# Editing a nanobody against a NUDIX domain-containing protein

The target, a NUDIX domain-containing protein from Actinomycetes: MSTPHRPSARVLLVDEQDRLLLFLDGLKEKFWLTPGGGIDPGETVEEAALRELREETGLIVAPDSLGAVVATTSGYYLADWDGVIRSATDTYFFVRTAHFTPDTSGFTDYERETVQEHRWWTPAEIADAPPSVVPWGLAGLLPGLLAGRMPAAPVALPWHHPGVTP

The starting nanobody: QVQLVETGGGLVQPGGSLRLSCTASGFTFSDSNMHWVRQAPGKGLEWLSGIDGDTGETFYADSVKGRFTISRDNAKNTLYLQMNSLQPDDTAVYFCAKVVLTSLPPGMTYWGQGTQVTVSS

Structure prediction before any mutation:
């Protein structure tokens, strides 16, 4: 038996003032997360990124504007709903936009229940971000991206816990 | 921040018993969903048992039901796995895990570093 894999596409979305969009998600313990989610069967990671942006924010981005993958994270998680351990890979794109208020009318009922708010974070706030801001390592990655310096290959960022195993 | 440290592993003979401990820090232990998972040599991860943070309800994989018992001591921030009737195929690294649900999968799972259990003559 092999460990099932769940790939996800995520977007580091910044406005013209270099502020990063994050959603506060969770019921008891809460985390600031990028727009994004699972890749559907038959979907490329790029297609998933564009779909998740539209569904979670209302933003429509031309495929040509998505650019190259800038970062990845990978690890294992236990799905609480079915008790199945999955490997996960999150793939991050970097996208610039004009500032807007996310249109969350496309959230599922579950997302409406758990997503508490959105916030556009300044570069200074990200530099001093608490561990609840995911992905970790963003403070080291983001300044180069904002300056227009794209990495030659995707940067492997820490899984959200330093003791990532197995 | 979140730390999970497993102890209590070791060498035990077939049919023997062992109790694993997982000491937790950096979060509210008493209302957290906690689990035990193992990885046998050359194998994938296998979920073994969980305890619900709100209700205290316990759950077990068929492979360990009746032999293993999950419990916790909230005053000590410690999760336990009592393992009885151990057999050689229970040899594995045992991990405790903390699970936090979010609506944006894959959710948040924190893992300890693991403790080795070896069942051998």

The binder's CDR3 loop reaches into a site lined by target Arg10, Asp25, Phe31, Leu33 and Trp159, while its framework rests against target Tyr76, Leu78 and Ile85. Numbering is sequential along each chain, not by an antibody scheme. All structures and outcomes come from comparing computed models, not from measurement. Each round edits the template, the best design so far.

## Round 1: p.Val100Met/p.Ser103His

Problem: What happens when two CDR3 side chains grow?

Solution: The design ranks worse. In the template, Val100 touches target Glu29 and Phe31, and Ser103 hydrogen-bonds to target Asp25 and Thr114. The edited binder cannot be placed reliably, so neither edit can be singled out.

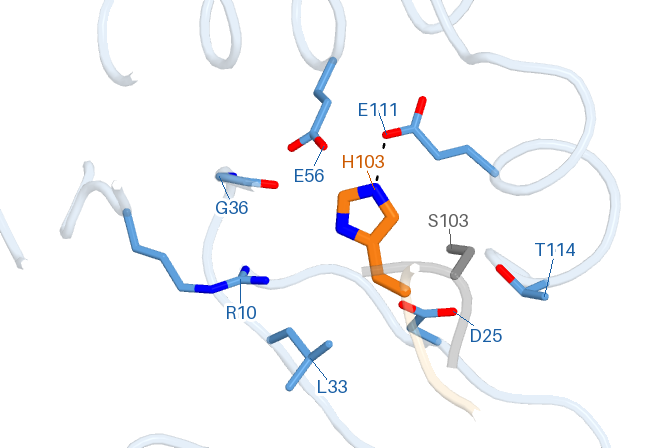
Binder p.Ser103His, old side chain gray and new orange, with target Asp25, Glu111 and Thr114 in blue. Here and below, any dashes link polar atoms that lie close in one sampled model; a bond that most other predictions lack is treated as absent in the text.

## Round 2: p.Ser32Tyr/p.Pro106Ile

Problem: How does a CDR1 tyrosine fare with a CDR3 isoleucine?

Solution: Computed binding goes down. Pro106 sits against target Tyr77, Ala88 and Trp159, whereas Ile106 only grazes the target, as does either residue at 32. Binder Asp54 also loses its salt bridge to target Lys28.

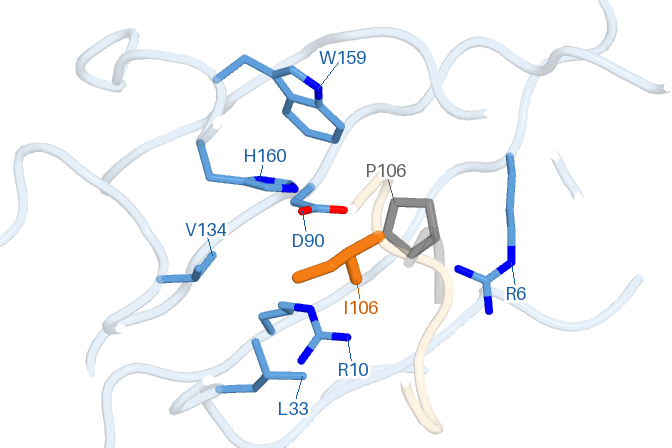
Binder p.Pro106Ile near target Asp90, Trp159 and His160.

## Round 3: p.Pro106Leu

Problem: What if that proline alone becomes leucine?

Solution: This ranks worse. Leu106 merely brushes target Arg10, Tyr77 and His160, suggesting that a branched aliphatic chain fails to reproduce the compact ring's fit.

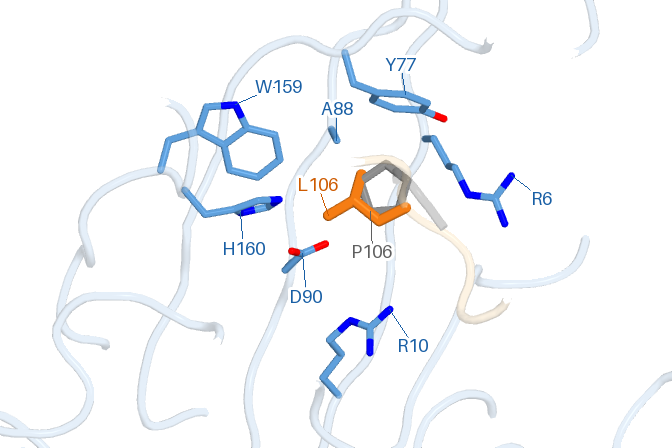
Binder p.Pro106Leu near target Tyr77, Ala88 and Trp159.

## Round 4: p.Leu104His/p.Thr109Ser

Problem: How does CDR3 respond to two more polar residues?

Solution: Computed binding goes down. Template Leu104 touches target Leu33, and Thr109 lies against target Tyr77. Losing nonpolar surface may matter, but the new model is too uncertain to show contacts.

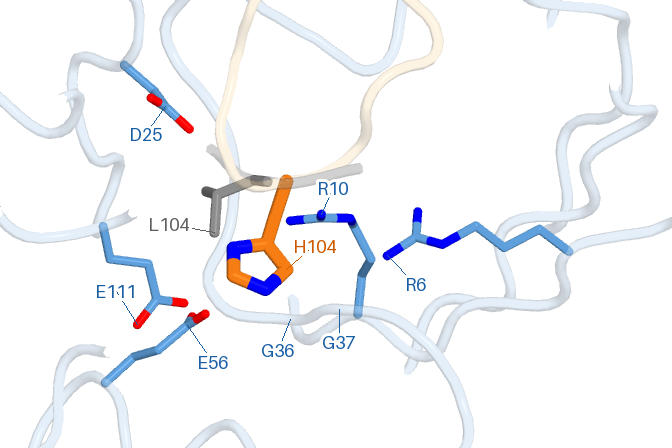
Binder p.Leu104His near target Arg10, Asp25 and Glu56.

## Round 5: p.Pro105His

Problem: What does histidine do in place of CDR3's other proline?

Solution: Computed binding goes up, and His105 enters the template. Pro105 touches target Arg6 and bonds through its backbone to target Arg10. His105 nestles against target Arg10, Leu33, Asp90 and Trp159 and hydrogen-bonds to Asp90. A ring that both fills space and bonds probably suits this partly polar pocket.

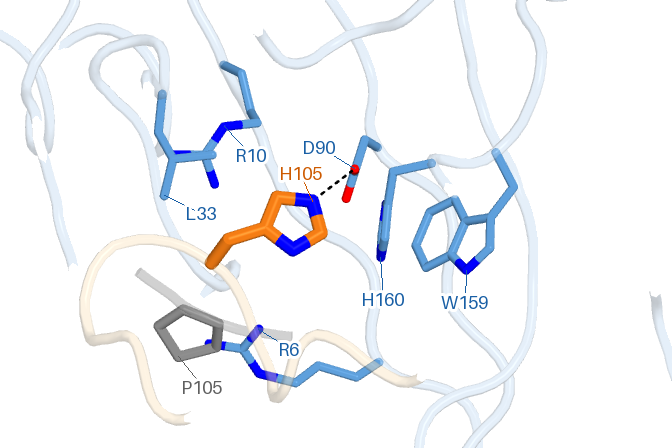
Binder p.Pro105His near target Arg10, Leu33, Asp90 and Trp159.

## Round 6: p.Phe27Ser/p.Leu101Ile

Problem: What follows from removing a CDR1 ring and rebranching a CDR3 leucine?

Solution: The rank is about the same, and the template stays. Either residue at 27 only skims target Glu29, and Ile101 meets target Asp80 as leucine does.

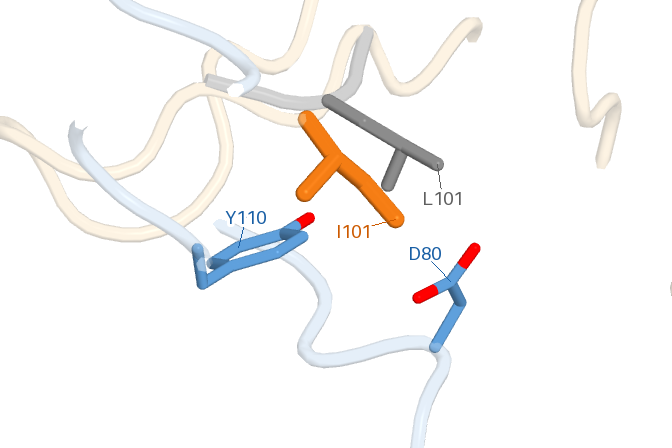
Binder p.Leu101Ile near target Asp80 and Tyr110.

## Round 7: p.His105Tyr/p.Thr109Asn

Problem: How do a larger ring and an amide fare in CDR3?

Solution: Computed binding holds roughly level, so neither is kept. Tyr105 preserves the hydrogen bond to target Asp90. Asn109 retains threonine's bond to the backbone of target Leu78 and adds packing there, but binder Trp111 loses target Tyr76 and Tyr77. Gains and losses may cancel.

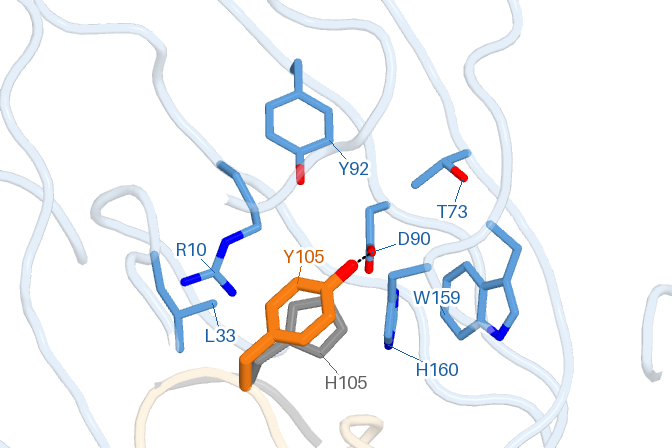
Binder p.His105Tyr near target Arg10, Asp90 and His160.

## Round 8: p.His35Tyr/p.Leu104Lys

Problem: What comes of a CDR1 tyrosine plus a positive charge in CDR3?

Solution: The pair ranks worse. Tyr35 adds a hydrogen bond to target Asp80, and Lys104 gains a salt bridge to target Glu56 while keeping most of leucine's contacts. These gains leave the drop unexplained, though burying a charge beside target Phe23 and Val115 could be costly.

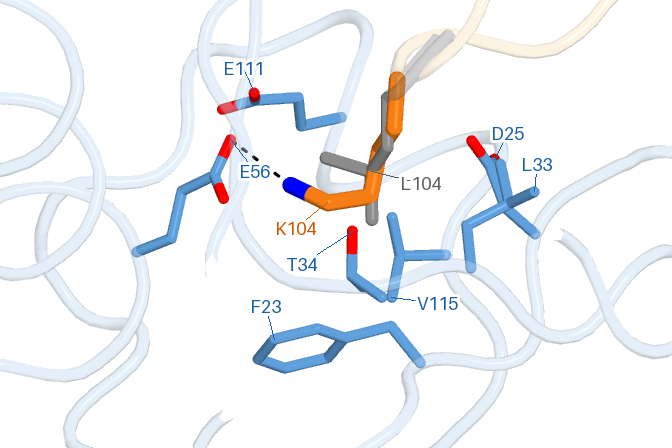
Binder p.Leu104Lys near target Phe23, Glu56 and Val115.

## Round 9: p.Thr102Tyr

Problem: What if a small CDR3 residue becomes aromatic?

Solution: Computed binding goes down. Tyr102 keeps threonine's contact with target Asp25 and reaches target Phe31 and Leu33, but binder Trp111 loses target Ile85 and His161. The bulk may shift how the nanobody sits.

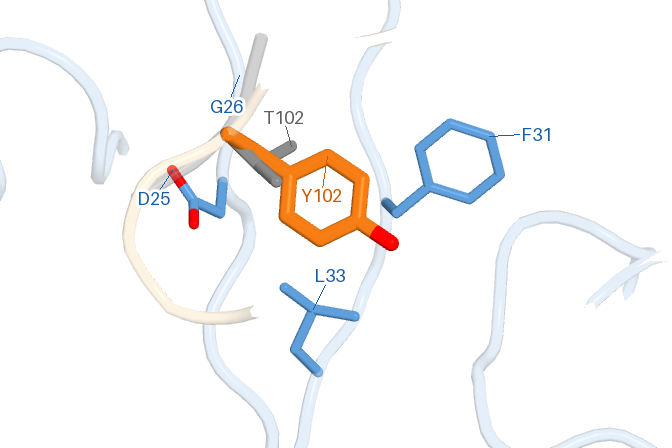
Binder p.Thr102Tyr near target Asp25, Phe31 and Leu33.

## Round 10: p.Pro106Tyr

Problem: How does tyrosine compare with CDR3's remaining proline?

Solution: It ranks about equally, and proline stays. Beyond proline's contacts with target Arg6 and Tyr77, Tyr106 reaches target Ala88, Asp90 and Trp159, hydrogen-bonding to Asp90. Binder His105 loses its packing against the last two, so the rings seem to compete.

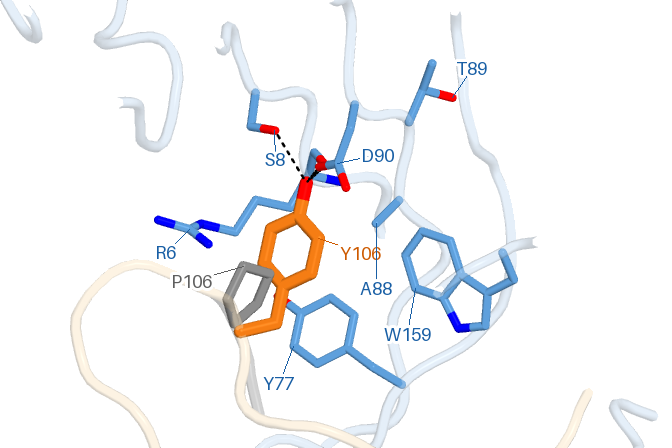
Binder p.Pro106Tyr near target Tyr77, Asp90 and Trp159.

## Round 11: p.Leu101Asp/p.Thr109Asn

Problem: What happens when Asn109 comes with an acidic CDR3 residue?

Solution: The design ranks better, and both edits carry forward. Leu101 leans on target Asp80, whereas Asp101 lies against target Leu27 and forms a backbone-to-backbone hydrogen bond with it, despite the like charge of Asp80 nearby. Asn109 again adds packing against target Leu78. Both the bond and the Leu78 contact also appear in round 7, so they do not fully explain the gain.

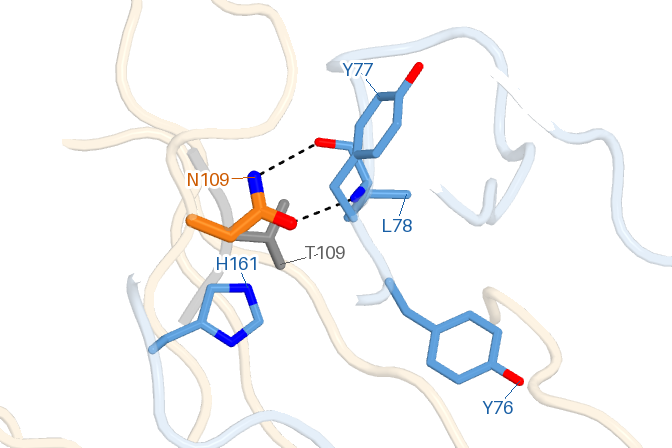
Binder p.Thr109Asn near target Tyr77 and Leu78.

## Round 12: p.Phe59Tyr/p.His105Trp

Problem: What do a CDR2 hydroxyl and a CDR3 tryptophan bring?

Solution: Computed binding goes down. Position 59 makes no lasting contact either way. Trp105 hydrogen-bonds to target His160 instead of Asp90, and binder Asp101 loses its bond to target Leu27. The double ring may be too large to sit as histidine does.

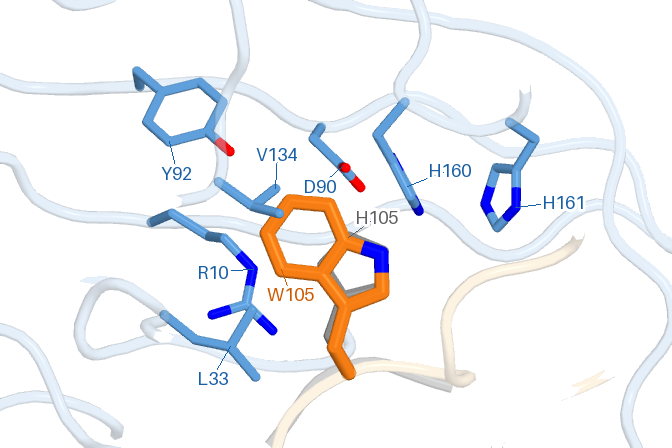
Binder p.His105Trp near target Asp90, Val134 and His160.

## Round 13: p.Thr58Ala/p.Tyr110Ile

Problem: What is the effect of smaller side chains in CDR2 and at CDR3's end?

Solution: Computed binding goes up, and the template takes both. Binder Tyr110 touches target Phe31, while Ile110 touches target Glu29 as well. Neither residue at 58 makes steady contact, so Ile110 is the likelier cause, though it is never tested alone.

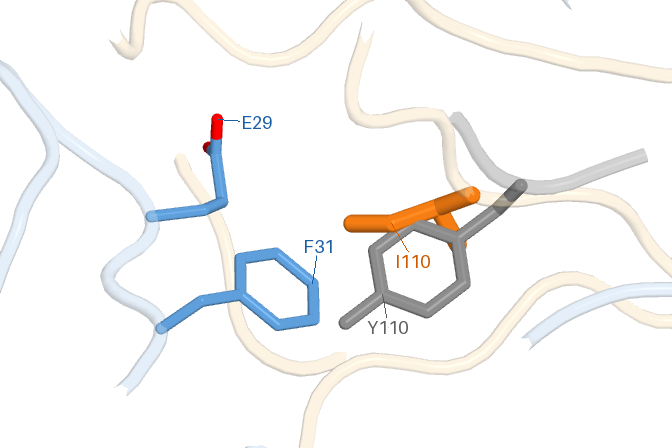
Binder p.Tyr110Ile near target Glu29 and Phe31.

## Round 14: p.Asp31Arg/p.Leu104Arg

Problem: How do arginines fare in CDR1 and CDR3?

Solution: The design ranks far worse. Arg31 trades aspartate's salt bridge with target Lys28 for a backbone hydrogen bond. Arg104 forms salt bridges with target Glu56 and Glu111 but loses leucine's contact with target Phe23. Charge reversal and charge burial may both contribute.

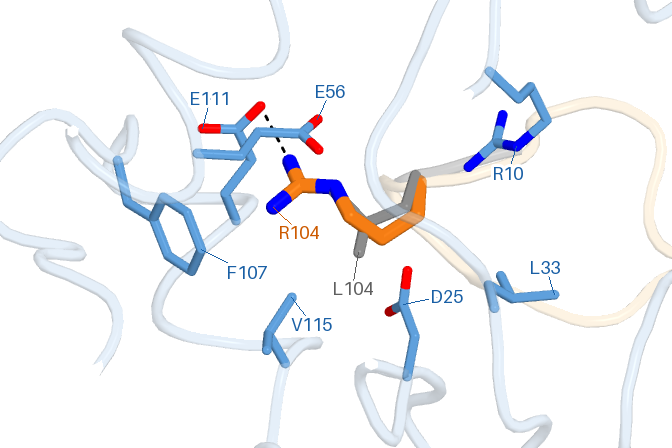
Binder p.Leu104Arg near target Glu56, Glu111 and Val115.

## Round 15: p.Ser103Ala/p.Asn109Thr

Problem: What if CDR3 drops a serine hydroxyl and regains its original Thr109?

Solution: Computed binding goes down. Ala103 bonds to target Thr114 through its backbone instead of a side chain, and Thr109 gives up packing against target Leu78. Either change could be responsible.

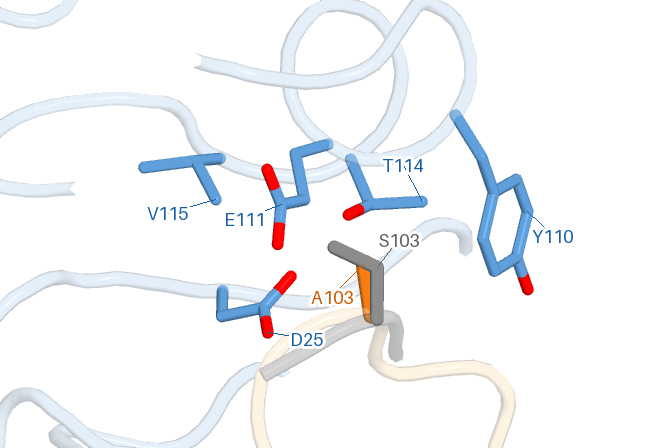
Binder p.Ser103Ala near target Asp25 and Thr114.

## Round 16: p.Asn109Met

Problem: How does methionine compare with this CDR3 amide?

Solution: It ranks worse. Met109 still lies against target Tyr77 and Leu78 but cannot supply the hydrogen bond to the latter's backbone. Threonine and asparagine both make that bond, which suggests it matters.

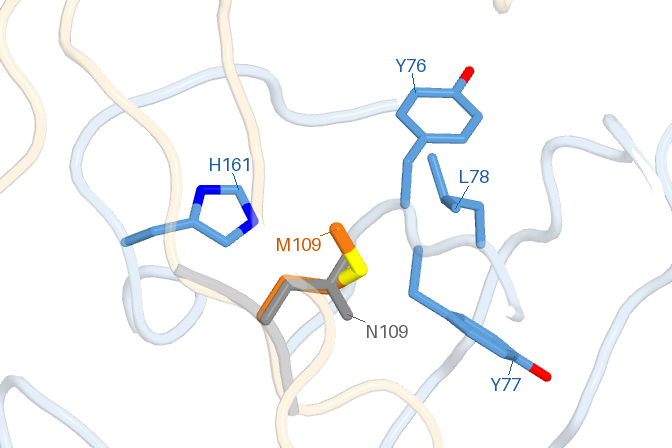
Binder p.Asn109Met near target Tyr77 and Leu78.

## Round 17: p.Ser103Gly/p.Pro106Ala

Problem: What happens when two CDR3 residues shrink?

Solution: Computed binding is little changed, and the template stands. Gly103 loses serine's packing but bonds through its backbone to target Asp25 and Thr114. Ala106 keeps proline's contact with target Arg6.

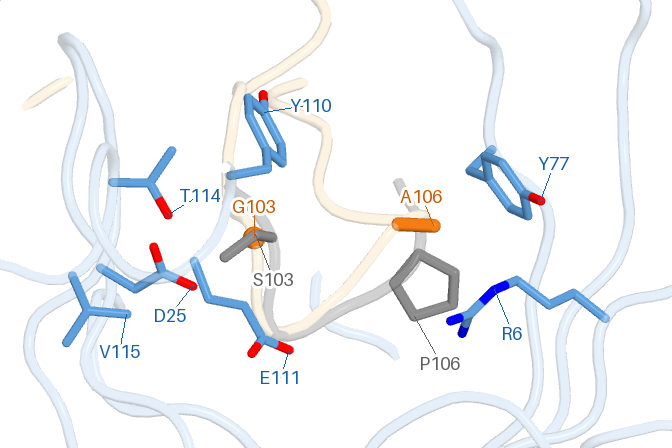
Binder p.Ser103Gly/p.Pro106Ala near target Arg6, Asp25 and Thr114.

## Round 18: p.Ser103His

Problem: What does histidine at CDR3 position 103 do on its own?

Solution: The design ranks worse. His103 gains a hydrogen bond to the backbone of target Tyr110, but binder Val37, Asp101 and Thr102 lose packing against target Ile85, Leu27 and Leu33, respectively. Accommodating the ring probably disturbs the wider fit.

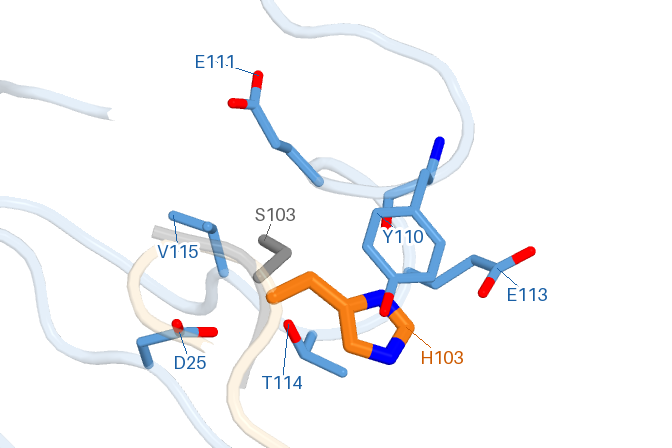
Binder p.Ser103His near target Tyr110, Glu113 and Thr114.

## The final design

The best design comes from round 13 and carries p.Thr58Ala/p.Leu101Asp/p.Pro105His/p.Thr109Asn/p.Tyr110Ile. It ranks far better than the start, with a confidently predicted interface.

Its sequence: QVQLVETGGGLVQPGGSLRLSCTASGFTFSDSNMHWVRQAPGKGLEWLSGIDGDTGEAFYADSVKGRFTISRDNAKNTLYLQMNSLQPDDTAVYFCAKVVDTSLHPGMNIWGQGTQVTVSS

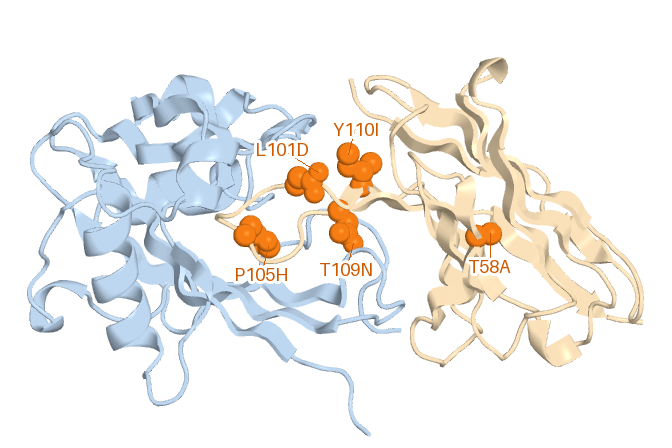
The final complex, target pale blue and binder pale orange, with side chains changed from the start as orange spheres.

## What does this target want from a binder?

The predictions favor a CDR3 that combines close fit with hydrogen bonds: histidine at 105 for target Asp90, and a side chain at 109 that bonds to the backbone of target Leu78, preferably asparagine paired with binder Asp101. They also favor leucine at 104 beside target Phe23 and Val115, small residues at 102 and 103 along target Asp25, and probably isoleucine at 110 against target Glu29 and Phe31. Proline suffices at 106.

Around that loop, binder Val37, Leu45 and Trp47 cover the nonpolar patch at target Leu78 and Ile85, while binder Asp31 and Lys98 pair with target Lys28 and Glu29.

The models argue against tyrosine at 102, histidine at 103, leucine at 106 and methionine at 109. From paired edits only, they also disfavor positive charge at 104, tryptophan at 105 and isoleucine at 106. An added salt bridge or ring contact does not by itself raise predicted binding, so each is best weighed against what it displaces.